Substitutions in a nanobody against a DUF192 domain

A glutamate lies on a strand of the target, a negative charge in a site that also holds three consecutive leucines and several lysines. The target is a DUF192 domain-containing protein from a Paracoccaceae bacterium, and the binder is a nanobody. All structures and effects on binding here are computed, not measured.

Target sequence: MIWYFVSLLKFALPVFSGLFLYGNILNASDDSFCDPENLEIVTTNKLLLYKVEVADTVYTRQKGLMNRKHLPSNRGMLFIFDRLHYAKMWMKNTSVVLDIIFVNELGIITKIIREAEPFSLKIHSSNRPVKFVLEVPSFGKNSNLINVGNSISHCYIENK

Starting nanobody: QVQLQESGGGLVQAGGSLRLSCAASGHTDNLASMGWFRQAPGKEREFVGAIIVDDGSTSYADSVKDRFTISRDNAKNTVYLEMNNLKPEDTAVYYCAARTFVLLPSGRTTLTPYWGQGTQVTVSS

Structure prediction before any mutation:
């Protein structure tokens, strides 16, 4: 069934529709499907699934996870900024112990602040320009598997 | 390389049920996830659902949530799609998909996808 696509594409397809061996984008071009709650972290040997809230406005980024009394270990928040910048994050009004994960425009983790102190006004800055910040509870089942150099996957990352 | 073999497609009446199977063979040591996509005539391929191999966590498209269930037999490297309360709009070719971990020269780990050949599901009214 699928094996026929190669022969047909070679005969009549315009170059602009090109079928590439390196992972034909026909299967990756599903822009009609985006569940903004789903986030995956690709670690050395495990794929970690998180259900996140998205903070992509001035208001939602400023509020963050403030005033949350409980946050399940597979939950979190993905902060999306308009441009690459040196992100500054804090734990103002935040009672949940969080790991703050800085992520560049390619979805690669560049810095992790582990067990950020609740309610602290200390500024945690990225070491490099970043486009995203991911905040997840500390001490989650798989928190120790997340490391600098791992990548995250989310539909808003690939679409930005 | 991973090879994926789907089975269980066919014709079913609306409101009925169908179970698809997908067996993975070849280099399956590094399977990260398995799942299902579908493509109706004239439409783009869309995500149906997936399961994380390590912990069994599942994710579903909203259109099939509560009607479809994904499960996996770890011993057989086989994923199942149980489809209940089928509707005519569920008519499509259903593709099994798998992703494996791949270590890049940089030392970073990424995912490589593999696809089955697809199986036709037709829901008649």
């Amino acid at each position: 069934m699928i094996w026929y696509f190669v022969s047909l594409l070679k005969f009549a397809l315009p170059v602009f529709s090109g079928l590439f061996l390196y992972g034909n984008i026909l299967n990756a071009s599903d822009d009609s499907f985006c569940d903004p709650e789903n986030l995956e972290i690709v670690t050395t040997n495990k794929l970690l699934l998180y259900k996140v809230e998205v903070a992509d406005t001035v208001y939602t980024r400023q509020k963050g996870l403030m005033n949350r009394k409980h946050l399940p270990s597979n939950r979190g928040m993905l902060f999306i900024f308009d441009r690459l910048h040196y992100a500054k994050m804090w734990m103002k009004n935040t009672s949940v112990v969080l790991d703050i994960i800085f992520v560049n425009e390619l979805g690669i983790i560049t810095k992790i602040i582990r067990e950020a102190e609740p309610f602290s006004l200390k500024i945690h800055s990225s070491n490099r320009p970043v486009k995203f910040v991911l905040e997840v509870p500390s001490f989650g089942k798989n928190s120790n598997l997340i490391n600098v150099g791992n990548s995250i996957s989310h539909c808003y990352i690939e679409n930005k | 390389q991973v090879q994926l073999q789907e089975s269980g497609g066919g014709l079913v009446q609306a409101g009925g049920s169908l179970r698809l199977s997908c067996a993975a063979s070849g280099h399956t040591d590094n399977l990260a996830s398995m799942g299902w996509f579908r493509q109706a005539p004239g439409k783009e391929r869309e995500f149906v659902g997936a399961i994380i191999v390590d912990d069994g966590s599942t994710s579903y498209a909203d259109s099939v949530k509560d009607r479809f269930t994904i499960s996996r037999d770890n011993a057989k490297n086989t994923v199942y799609l149980e489809m209940n309360n089928l509707k005519p709009e569920d008519t499509a070719v259903y593709y099994c998909a798998a992703r494996t971990f791949v270590l890049l020269p940089s030392g970073r780990t990424t995912l490589t996808p593999y696809w089955g050949q697809g199986t036709q599901v037709t829901v008649s009214s």

Numbering runs sequentially along each chain, with no antibody scheme. At the start, the nanobody's R99 forms a salt bridge with that glutamate, target E40, and its D54 forms another with target K46. Binder A32, I52, F101 and L111 gather around target L47. Each trial is compared with the baseline, the best design so far.

Trial 1 makes F101M and R108Q, both in CDR3. The modelled interface improves, and the pair enters the baseline. F101 lay against target V42, N45, K46 and L47, whereas the more flexible methionine keeps N45 and K46. R108 rested on target I108; the glutamine only brushes I108 and G149. The pose shifts: binder I52 reaches target L49, and binder T109 meets target V42 and hydrogen-bonds to the T44 backbone. Binder F47 leaves target F33, and binder S59 loses its hydrogen bond to target N38, though both contacts later return. The resettling may explain the gain, but neither substitution can be credited alone.

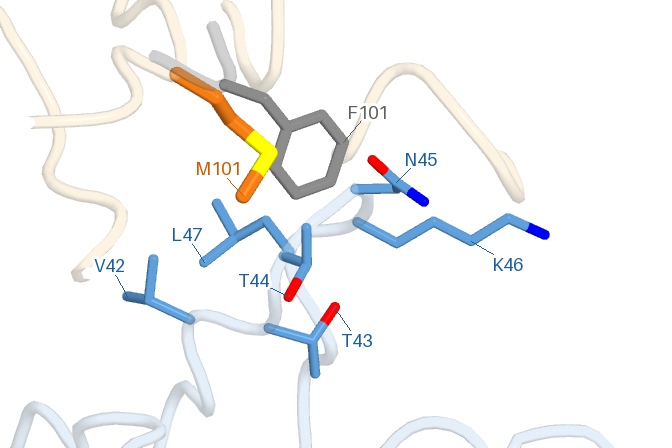
F101M beside target V42 and N45 to L47, with the old side chain gray, the new one orange and target residues blue. Throughout, dashed lines are the polar contacts of just the one model drawn; the text goes by what most predictions agree on, which may be fewer bonds.

Trial 2 makes A50K in CDR2, and the modelled interface improves. The alanine had no steady contact with the target. With a shift in pose, the lysine forms a salt bridge to target E40, so a second positive partner probably suits this carboxylate. K50 is carried forward.

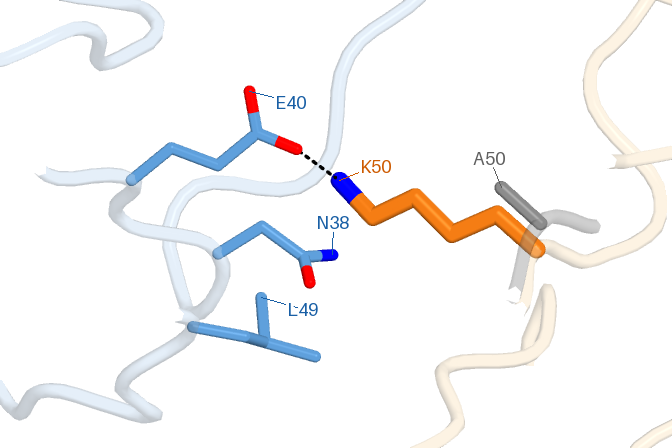
A50K with target N38, E40 and L49.

Trial 3 makes R99K in CDR3. The modelled interface deteriorates, and R99 stays. Lysine still pairs with target E40, but the pose moves, bringing framework F47 against target D35 and N38, and binder D62 near the like-charged target E37. Arginine's longer reach and broader hydrogen-bonding group may hold the nanobody in a more favorable position.

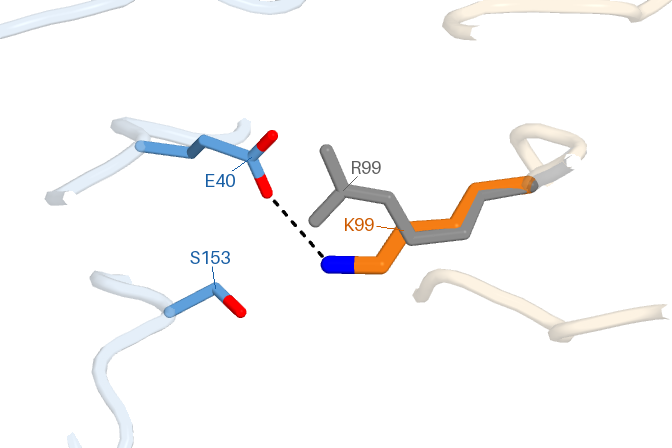
R99K with target E40 and S153, the old binder laid onto the new pose.

Trial 4 makes D54Y in CDR2. The modelled interface improves, so Y54 joins the baseline. The aspartate lay against target K46 and paired with its charge. Tyrosine gives up the salt bridge but keeps the packing and, in a shifted pose, extends to target L48 and L145. A lysine's stem is nonpolar, and covering it in this leucine-rich spot may be worth more than pairing with its tip.

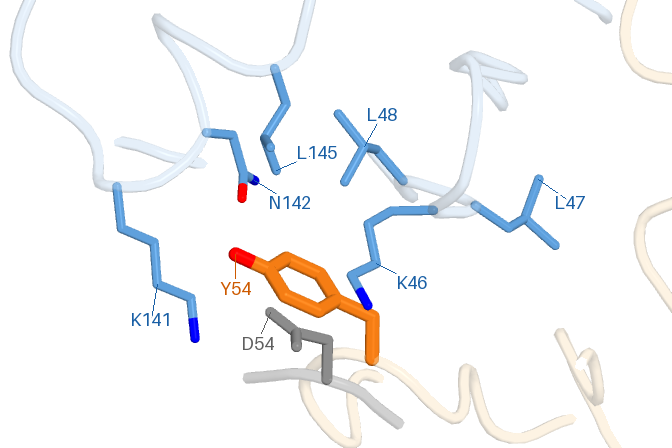
D54Y among target K46, L48 and L145.

Trial 5 makes L103R in CDR3, which leaves the modelled interface essentially unchanged. The leucine had no lasting contact, and the arginine merely grazes target T44. The pose shifts and binder T109 stops packing against T44. The new charge finds no partner, and L103 is retained.

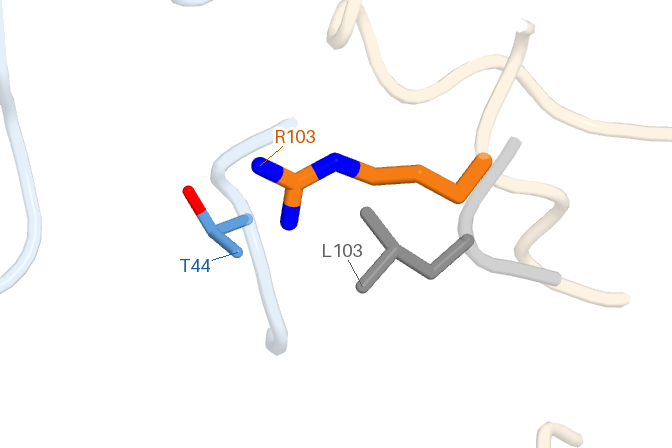
L103R near target T44.

Trial 6 combines T109G and P113K in CDR3. The modelled interface holds level, and neither is kept. T109 sat against target V42 and T44, with a hydrogen bond to the T44 backbone; glycine only skims V42, T43 and S151. P113 had no steady contact, and the lysine is just within reach of target L26 and D30. Binder M101 now meets target V42 and L47, and binder L103 meets T44, which may offset the loss of the threonine.

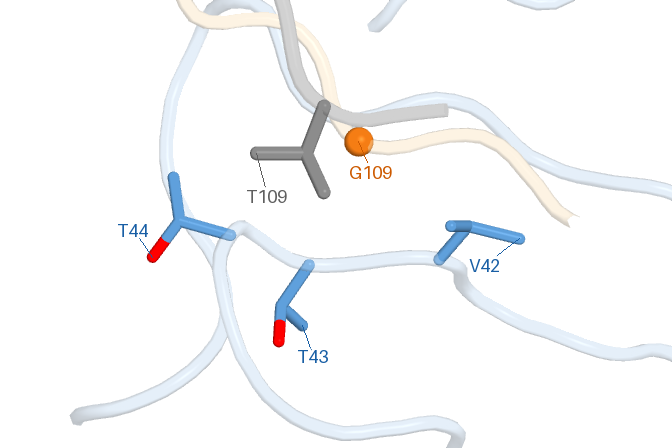
T109G with target V42, T43 and T44.

Trial 7 makes Y54R. The modelled interface deteriorates sharply, and Y54 stays. Where tyrosine lay against target K46, L48 and L145, the arginine variant cannot be placed on the target with confidence. Repulsion from target K46 and the nearby K141 is a plausible cause, though there are no reliable contacts to confirm it.

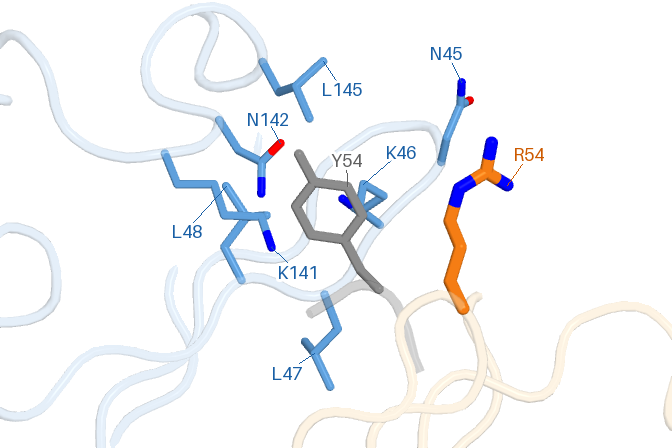
Y54R with target K46, L48, K141 and L145.

Trial 8 makes Y54H, with no appreciable change in the modelled interface. The smaller, mostly neutral ring keeps target K46 and L145, loses L48 and hydrogen-bonds to N142. Binder D55 also bonds to N142, and binder W115 meets target L26. Polar contacts seem to trade evenly for the lost packing, and the baseline keeps Y54.

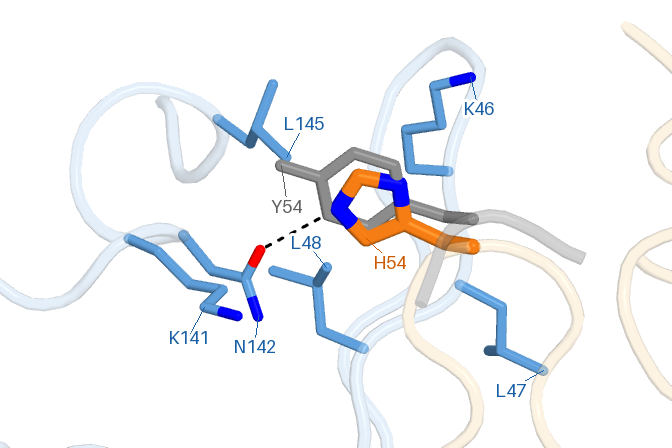
Y54H with target K46, L48, N142 and L145.

Trial 9 makes Y54F, and the modelled interface is much the same. Phenylalanine covers target K46, L48 and L145 as tyrosine does, and also N142. The hydroxyl therefore appears dispensable, but removing it brings no gain, so Y54 remains.

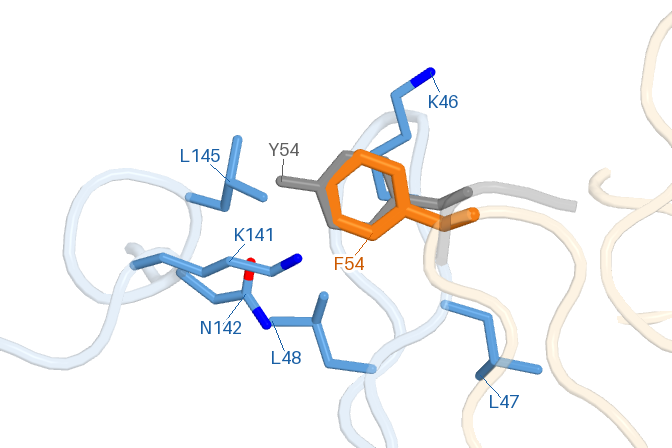
Y54F with target K46, L48, N142 and L145.

Trial 10 makes S57H in CDR2. The modelled interface neither improves nor deteriorates. Serine hardly reached target L49, while histidine lies against both L49 and N74. Extra contact here evidently adds little, and S57 is kept.

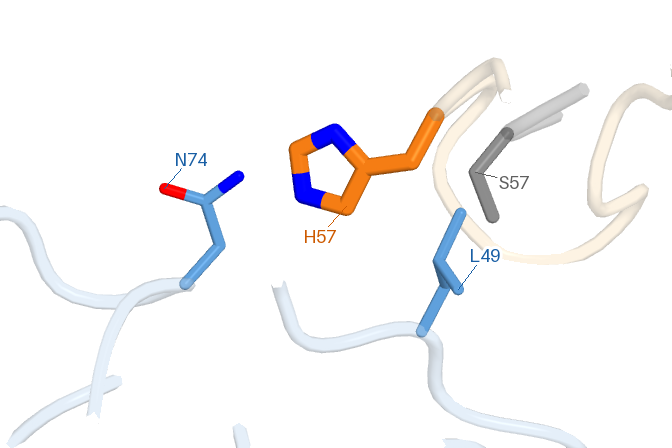
S57H with target L49 and N74.

Trial 11 makes M101L in CDR3, and the modelled interface holds steady. Leucine rests on target N45 and K46 just as methionine does, suggesting that either medium-sized nonpolar side chain serves. M101 stays.

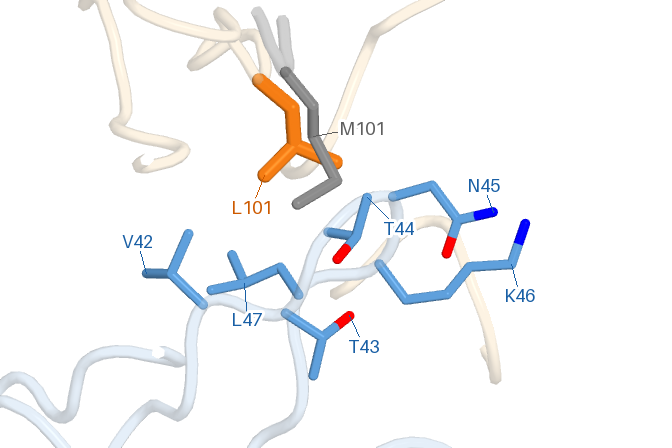
M101L beside target N45 and K46.

Trial 12 makes K50R, to no clear effect on the modelled interface. Arginine preserves the salt bridge to target E40 and adds one to D30, while binder S59 loses its hydrogen bond to target N38. These changes may cancel. Position 50 seems to accept either positive residue, and K50 is retained.

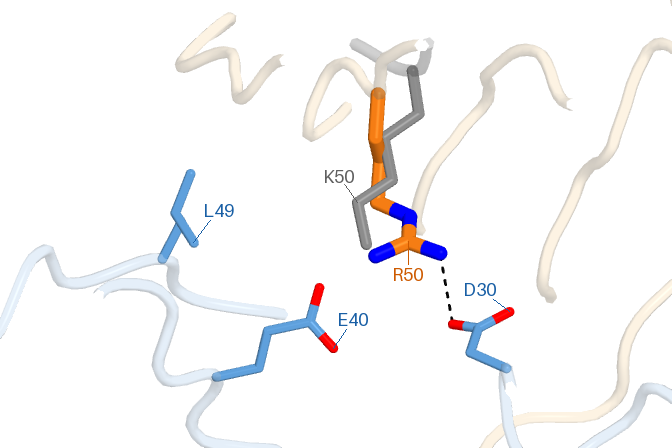
K50R with target D30, E40 and L49.

Trial 13 makes Y54L. The modelled interface is about as good as before, and the baseline stands. Leucine packs against target K46 alone, without tyrosine's reach to L48 and L145. This qualifies the reading of trial 4: neither a ring nor those further contacts appear essential, and an uncharged side chain against K46 may be what matters.

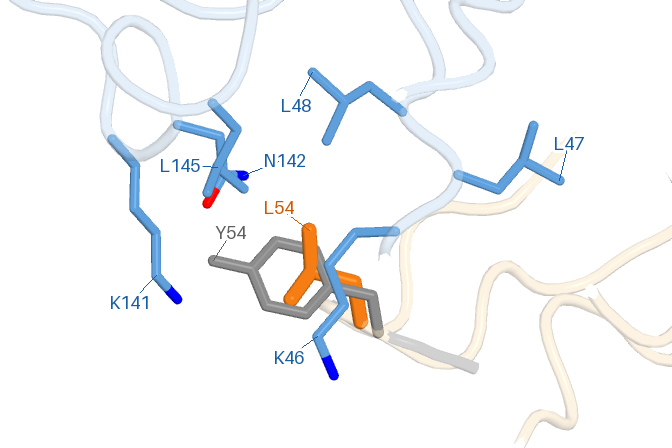
Y54L with target K46, L48 and L145.

Trial 14 pairs Y54H with D55S in CDR2. The modelled interface deteriorates, and both are dropped. Of tyrosine's partners, histidine now keeps only target K46. D55 lay at the fringe of target K141 and N142, and serine makes no steady contact. The pose shifts: binder M101 and Q108 gain packing on target V42 and I108, respectively, binder T109 moves its hydrogen bond from the T44 backbone to that of V42, and binder S59 lets go of target N38. Since Y54H alone made little difference, D55S is the likely cause, at least alongside histidine. The aspartate's charge may help steady the loop near K141.

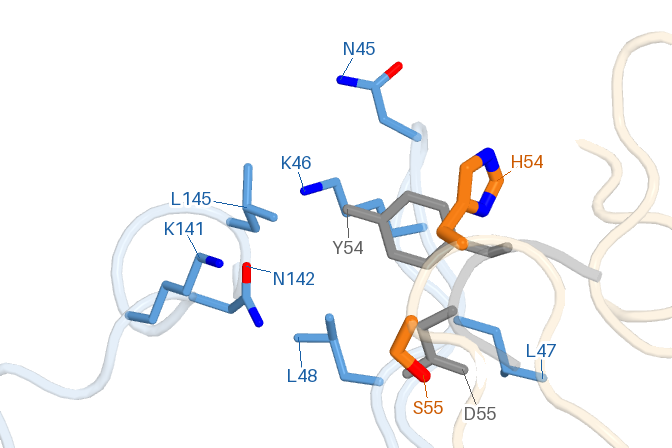
Y54H and D55S with target K46, K141, N142 and L145.

Trial 15 makes R99G. The modelled interface deteriorates severely, and R99 stays. Glycine removes the side chain that paired with target E40, and no trustworthy pose emerges even with K50 present. Losing that salt bridge, perhaps along with a looser CDR3, is the likely explanation.

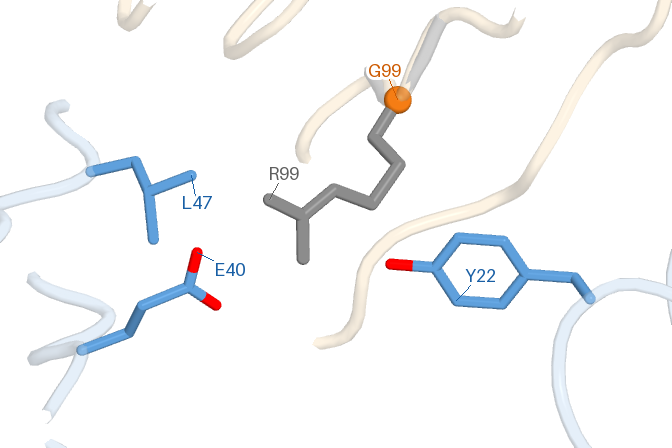
R99G with target Y22, E40 and L47, the variant laid onto the earlier design's pose.

The best design overall is the baseline from trial 4, carrying A50K, D54Y, F101M and R108Q. Its predicted interface is confident and far better than the starting one.

Final nanobody: QVQLQESGGGLVQAGGSLRLSCAASGHTDNLASMGWFRQAPGKEREFVGKIIVYDGSTSYADSVKDRFTISRDNAKNTVYLEMNNLKPEDTAVYYCAARTMVLLPSGQTTLTPYWGQGTQVTVSS

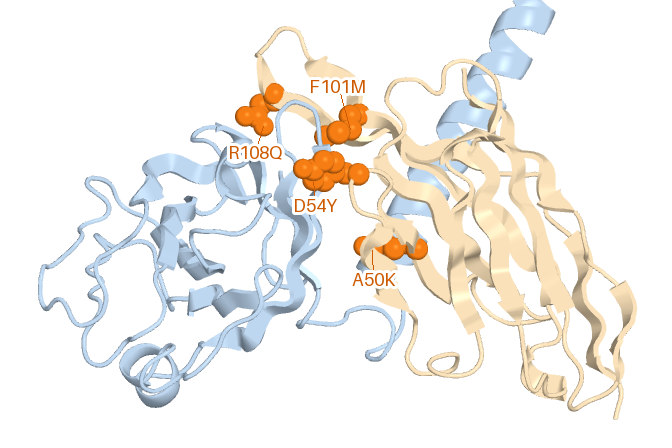
The whole final complex, with the target pale blue, the binder pale orange and the side chains that differ from the start as orange spheres.

For this target, the predictions favor two positive side chains at E40: arginine specifically at binder position 99, and lysine or arginine at 50. Against target K46, they favor an uncharged, fairly bulky residue at 54, where tyrosine, phenylalanine, histidine and leucine all serve, with aspartate kept at 55. Methionine or leucine suits position 101, beside target N45 and K46.

Binder A32, I52 and L111 supply nonpolar cover for target L47, and framework F37 and F47 do so for target F33. Binder S59 hydrogen-bonds to target N38, and Q108 and T109 to the backbone of target G149 and T44, though none of these contacts is tested in isolation. The predictions argue against shortening or removing R99 and against charge at 54, especially positive charge, and they show no benefit from the larger side chains tried at 57 and 103.